Q: The target is cytidylate kinase from Sulfolobaceae, possibly just one domain of it: MKIIISGPPGSGKSSVAKILSSKLSIKYVSAGLIFRDLAKRMNIDIVKLNKLAEDDFEIDKKIDLEMFKLIKSQDNVIIESHIGGWLFHNLSDLSIYLRAPLDVRAKRIASRDHISEDEAIIQIIKRERSHRERFLRYYGIDILDLSVFDLVINTSYLLPEDVADIILGVISRKNLHSALSH

The starting design is a 67-residue minibinder: MTEREAIEDFALSLAESGHLPLMLHVLRSEGITPEQLIDFAKRKYGPGSEEFRETKARMKAFFRKNM

Backbone model:
């Protein structure tokens, strides 16, 4: 069982991925972990690697290759990645995009990072515009096109457990329809 | 799987998913020729397979247009 959970910062991906990992007894891996492991192997701190990645497409490529190798090497894995769903949905059994409105995500991030909501909004807009421009330029991917995902969930009014239960319901239905097709 | 084979398999996966500009970036960055990638696909799928034939045709059309 290979599951990919994508979505912007503050959409609830990490909380949902951890709950699914526990309920399914499947390994959870985040893109953040892969990025930290790359920083360790390069013997540089993570802040410096983030700065290098903004100016060097080769770092993005190394992360994407490591994610690919991970997906290929595991029989069962839950991958949390902002953009991994566009790259790797064909390698997954289920690809999920979690979304929430900007104001909801800004509140979650402001609480997490101890900044104002207005400051969180500005950071989100700047970061998402930069990501969209880079992904279109280097990958040919428009991250506003969600058509590749099997499931898109707005998390605004749902607890992480509710989101996980919805996803488990979809998994159950996919398994039933696959069995009936044989 | 060797590191080289993993890179070739990644590039092939990108081609099959329609991420052809990124595939080309990977090939150029890693010094993999179009012929080497086609040879990898042949080893992976087998020379007589439909998968190889379709993949080879797609890659050759892309390389002709973008080379």
């Amino acid at each position: 069982m290979k599951i990919i959970i994508s979505g912007p910062p503050g959409s609830g991906k990490s909380s949902v991925a951890k709950i699914l990992s526990s309920k399914l007894s499947i390994k959870y891996v985040s893109a953040g972990l892969i990025f930290r492991d790359l920083a360790k192997r390069m013997n540089i701190d993570i802040v410096k690697l983030n700065k290098l990645a903004e100016d060097d497409f080769e770092i993005d490529k190394k992360i994407d290759l490591e994610m690919f190798k991970l997906i290929k090497s595991q029989d069962n894995v839950i991958i949390e990645s902002h953009i991994g769903g566009w790259l790797f949905h064909n390698l997954s059994d289920l690809s999920i995009y979690l979304r929430a409105p900007l104001d909801v995500r800004a509140k979650r991030i402001a609480s997490r990072d101890h900044i104002s909501e207005d400051e969180a909004i500005i950071q989100i807009i700047k970061r998402e515009r930069s990501h969209r421009e880079r992904f279109l330029r280097y990958y040919g991917i428009d991250i506003l096109d969600l058509s590749v995902f099997d499931l898109v969930i707005n998390t605004s009014y749902l607890l992480p457990e509710d989101v996980a239960d919805i996803i488990l319901g979809v998994i159950s239905r996919k398994n039933l329809h696959s069995a009936l097709s044989h | 799987m060797t590191e080289r084979e993993a890179i070739e398999d990644f590039a092939l996966s990108l081609a099959e998913s329609g991420h052809l500009p990124l595939m080309l970036h990977v090939l150029r960055s890693e010094g993999i020729t179009p012929e080497q990638l086609i040879d990898f696909a042949k080893r992976k799928y087998g020379p007589g397979s439909e998968e190889f034939r379709e993949t080879k045709a797609r890659m050759k059309a892309f390389f002709r247009k973008n080379m």

Where do they meet?

A: On a mostly helical patch of the target. From binder helix 1, F10 lies against target D64, L65, F68 and F88, while E3 and D9 form salt bridges with target K69 and K72. The following loop reaches target W86, L87 and I141, and binder helix 2 covers target F57, E58, K61 and Y139. All structures and binding outcomes here are predicted rather than measured.

Q: What happens with S13A in binder helix 1 together with H19N in the loop?

A: Predicted binding is essentially unchanged, so the starting design remains the current lead. Alanine touches target F68 as serine does. Asparagine keeps histidine's hydrogen bond to the backbone of target W86 and its contact with L87, but loses I141. Elsewhere, new hydrogen bonds to target N90 and L87 may offset a lost one to E58.

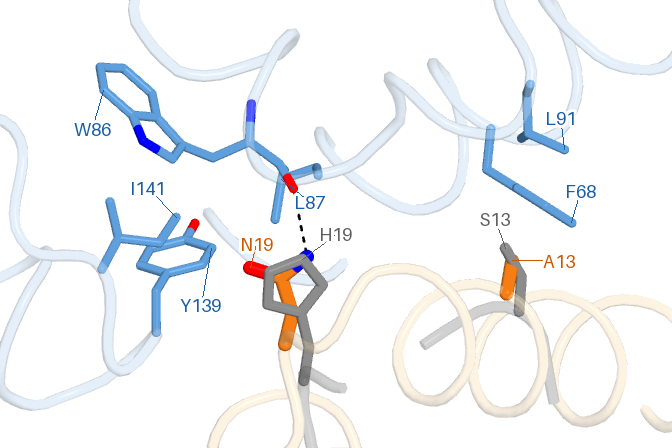
S13A and H19N near target F68, W86, L87 and I141, with old side chains gray, new ones orange and target residues blue. Dashes in these pictures mark polar contacts in a single prediction; only those that persist from model to model count as bonds in the text.

Q: How about D9I and F10M, neighbors in helix 1?

A: The pair is predicted to diminish binding sharply and is set aside. The variant cannot be placed reliably on the target, so any explanation is inference. Isoleucine cannot form the salt bridge to target K72, and methionine lacks the ring that rests against target F68 and F88. Either loss could be responsible.

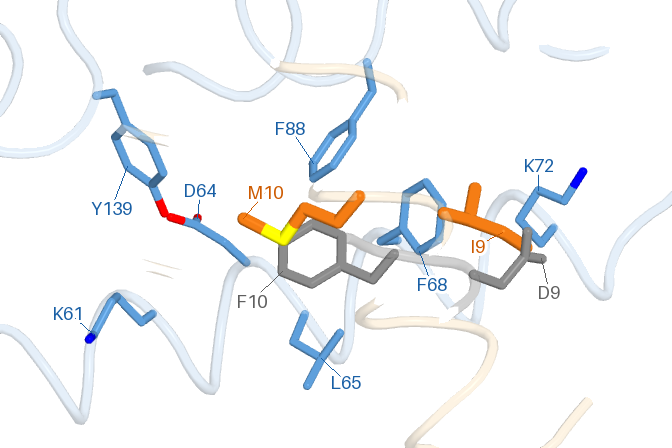
D9I and F10M with target D64, L65, F68, K72 and F88.

Q: And F10I with S17T, also in helix 1?

A: This variant is expected to hurt badly, and its position on the target is uncertain. Isoleucine may fill the space beside target L65, F68 and F88 less well than phenylalanine, while threonine adds a methyl group where binder S17 hydrogen-bonds to target N90. The effects cannot be separated, and neither substitution is kept.

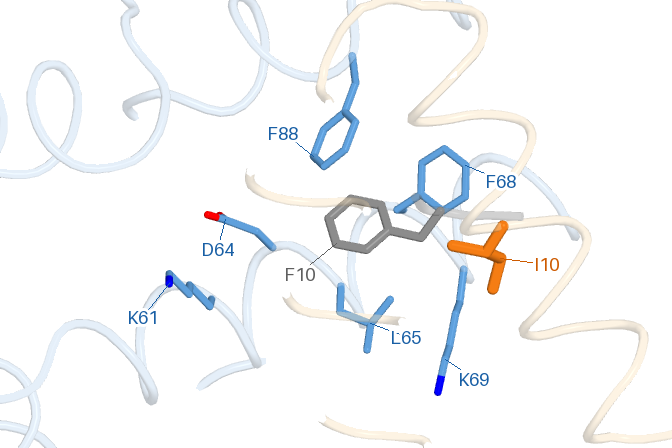
F10I beside target D64, L65, F68 and F88.

Q: What does A6I do, earlier in that helix?

A: It makes no appreciable difference to predicted binding, and the current lead stands. Both side chains lie against target K69, so the extra bulk apparently finds little more to grip.

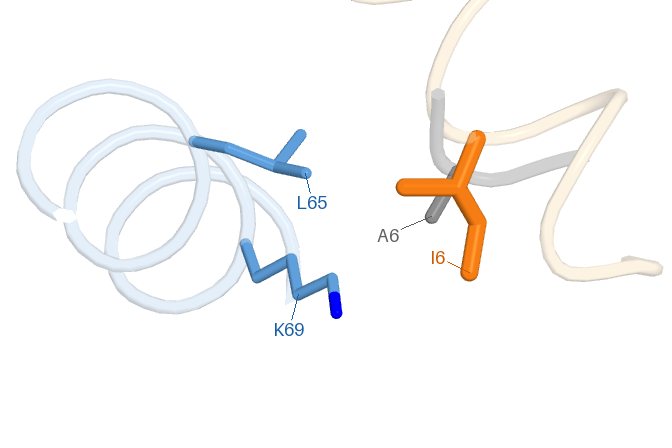
A6I next to target L65 and K69.

Q: Moving to binder helix 2, what about L22V?

A: L22V is predicted to boost binding, and this variant becomes the current lead. Valine is shorter than leucine but still hydrophobic, and it meets the same aromatic target residues, F57 and Y139. The contacts alone do not explain the gain.

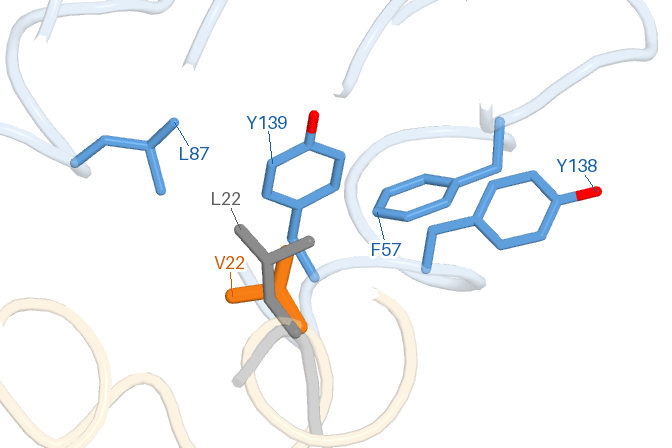
L22V among target F57, L87, Y138 and Y139.

Q: With V22 in place, what comes of V26A, one turn along?

A: A large drop in binding is predicted, with no dependable model of the complex, so V26 stays. That valine leans on target K61, probably along the hydrocarbon part of the lysine. Alanine may be too short to reach it.

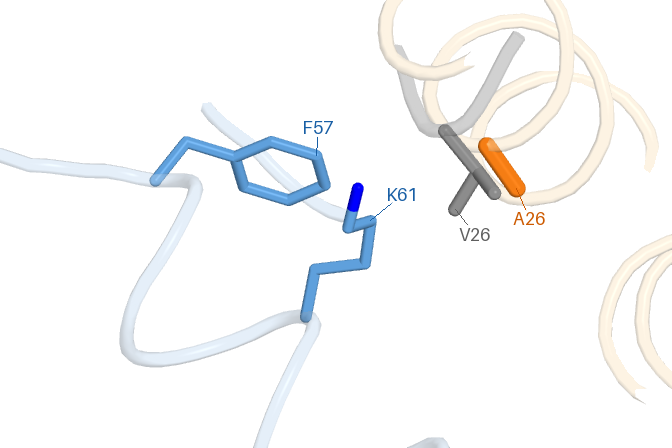
V26A with target F57 and K61.

Q: And S29R, farther along helix 2?

A: It is expected to hurt severely and is dropped. In the current lead, binder S29 sits against target K61 and hydrogen-bonds to both it and E58. No trustworthy arrangement emerges with arginine, whose long, positive side chain might crowd this spot and repel the lysine.

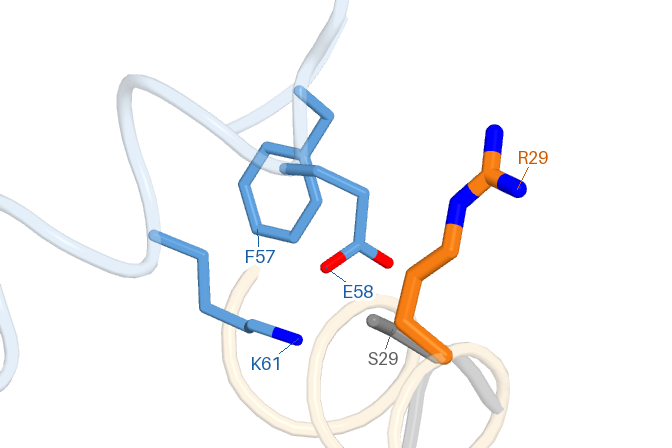
S29R, overlaid on the earlier design's pose, near target F57, E58 and K61.

Q: How does A6I fare now that the binder carries V22?

A: Again it is expected neither to help nor to hurt, and alanine is retained. Target K69 remains the partner of either residue.

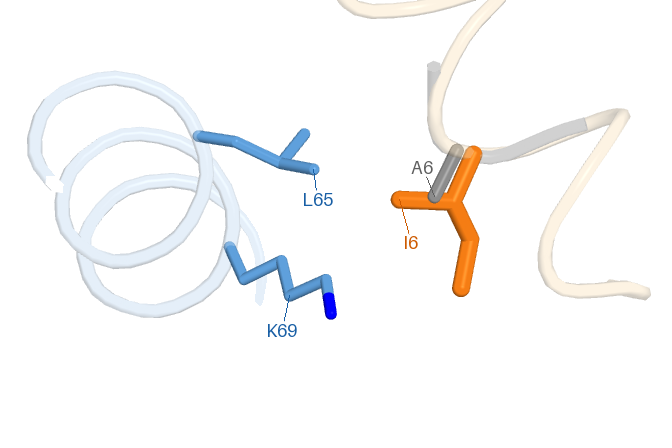
A6I in the V22 design, beside target L65 and K69.

Q: What about combining E3Y and F10P in helix 1?

A: Together they are predicted to diminish binding greatly, leaving the binder's placement unresolved and the current lead unchanged. Tyrosine gives up the charge that pairs with target K69. Proline removes the ring that meets target F68 and F88 and may also distort the helix, though neither substitution can be blamed individually.

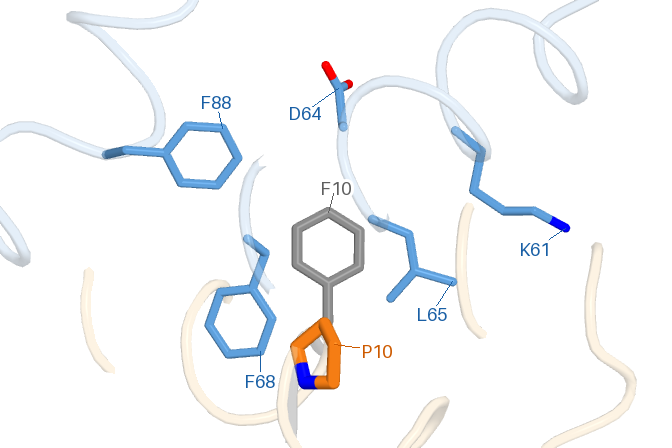
F10P, superimposed on the earlier design's pose, with target D64, L65, F68 and F88.

Q: And E3H in helix 1 with S29N in helix 2?

A: This pair is also expected to hurt a great deal and is discarded. There is no reliable complex to inspect, but histidine probably forfeits the salt bridge to target K69. Asparagine, though polar, may be too long to reproduce serine's hydrogen bonds with target E58 and K61. Either or both could matter.

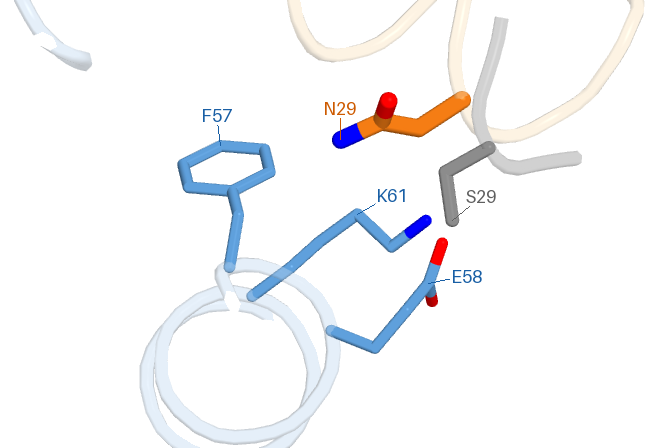
S29N alongside target F57, E58 and K61.

Q: What does P21L do near the start of helix 2?

A: It is expected to help, and L21 joins V22 in the current lead. Proline only grazes target Y138, Y139 and G140, whereas leucine settles against both tyrosines. Its longer hydrophobic side chain plausibly covers aromatic surface that proline leaves exposed.

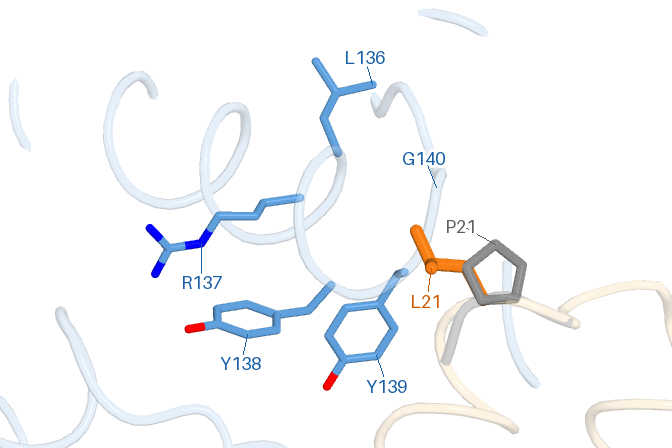
P21L by target L136, R137, Y138, Y139 and G140.

Q: What if A6I is paired with H19P in the loop?

A: The combination is predicted to boost binding, and both substitutions enter the current lead. Isoleucine rests on target K69, which alanine only brushes in the preceding lead. Proline stays against target L87 and I141 but loses the hydrogen bond to W86. Nearby, binder L14 now meets target L87, and binder S17 gains hydrogen bonds with target L87 and H89, although some contacts disappear, including binder I7 with target L65.

Proline may hold the loop in a favorable shape. Since A6I alone makes no difference in earlier variants, it is tempting to credit H19P, but no variant isolates it.

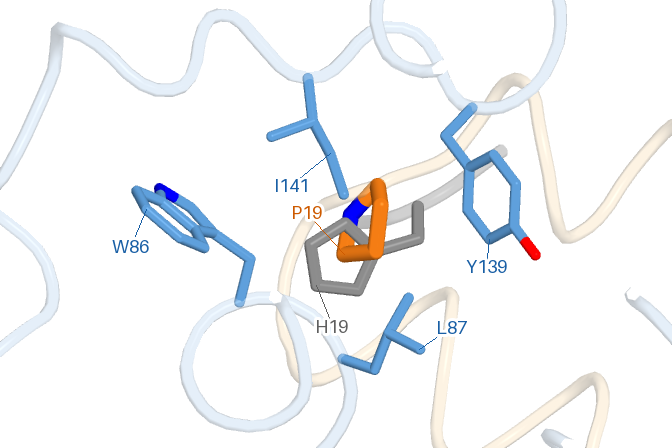
H19P with target W86, L87, Y139 and I141.

Q: What about V22L, putting leucine back?

A: Predicted binding holds about level, so V22 stays. Both residues contact target F57 and Y139 and make a backbone-to-backbone hydrogen bond with Y139. Valine's earlier advantage seems to depend on the surrounding design.

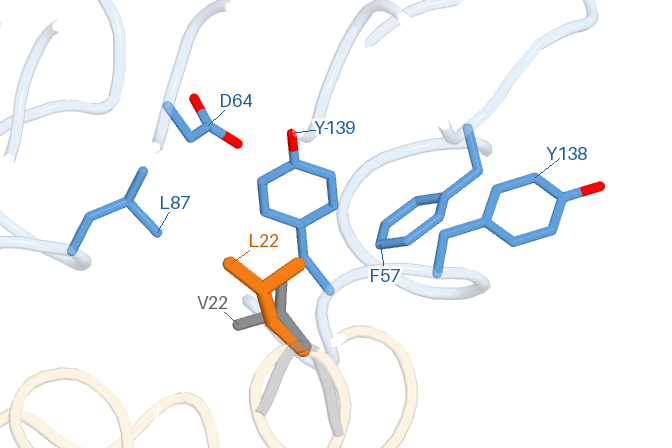
V22L near target F57, L87, Y138 and Y139.

Q: Back in helix 1, how does S13R do?

A: It is predicted to diminish binding substantially and is left out. In the current lead, serine touches target F68 and hydrogen-bonds to N90. Arginine keeps F68 and reaches target L91, but loses that bond. Binder S17 also loses its bond to target L87, and binder V22 and V26 lose contact with target F57, suggesting that the bulky residue shifts the binder more broadly.

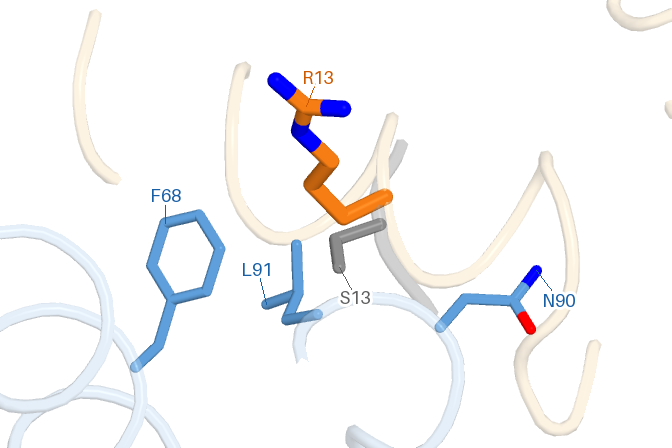
S13R beside target F68, N90 and L91.

Q: And S17N, a turn farther on?

A: That is expected to hurt, so serine remains. Binder S17 hydrogen-bonds to target N90, to the backbone of L87 and, through its own backbone, to H89. Asparagine engages only N90, and binder P19 loses touch with target L87. The larger side chain probably fits this tight polar network less well.

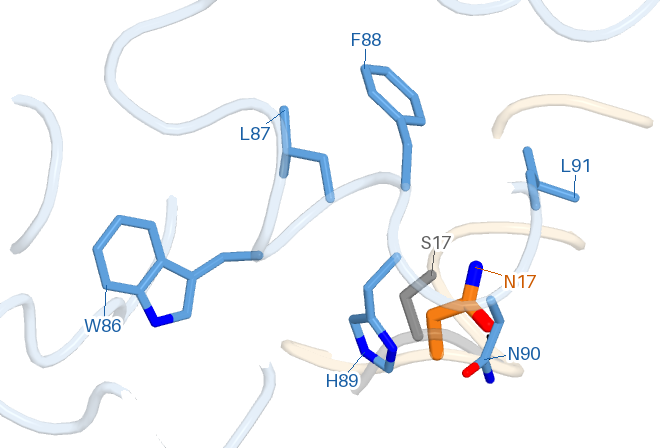
S17N with target L87, H89 and N90.

Q: Which design comes out best overall?

A: The one carrying A6I, H19P, P21L and L22V, which together are predicted to boost binding greatly over the start: MTEREIIEDFALSLAESGPLLVMLHVLRSEGITPEQLIDFAKRKYGPGSEEFRETKARMKAFFRKNM

Its interface is modelled with confidence, though whether it really binds is unknown.

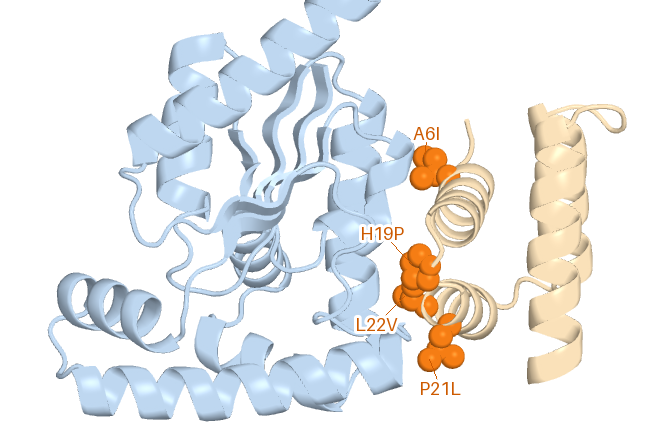
The whole final complex, with the target pale blue, the binder pale orange and the side chains that differ from the start as orange spheres.

Q: So what does this target want from a binder?

A: The predictions favor hydrophobic contact flanked by small polar residues. In binder helix 1, that means aromatic F10 against target L65, F68 and F88, with acidic D9 beside target K72. Every variant replacing F10 fares far worse, although each carries a second substitution. Position 6 accepts alanine or isoleucine, and proline at loop position 19 fits against target L87 and I141.

In binder helix 2, they favor leucine at 21 for target Y138 and Y139, valine or leucine at 22 for F57 and Y139, and valine at 26 for F57 and K61. Binder serines 13 and 17 supply hydrogen bonds around target N90, as serine 29 does with target E58 and K61. The predictions argue against arginine at 13 or 29, asparagine at 17, and trimming 26 to alanine.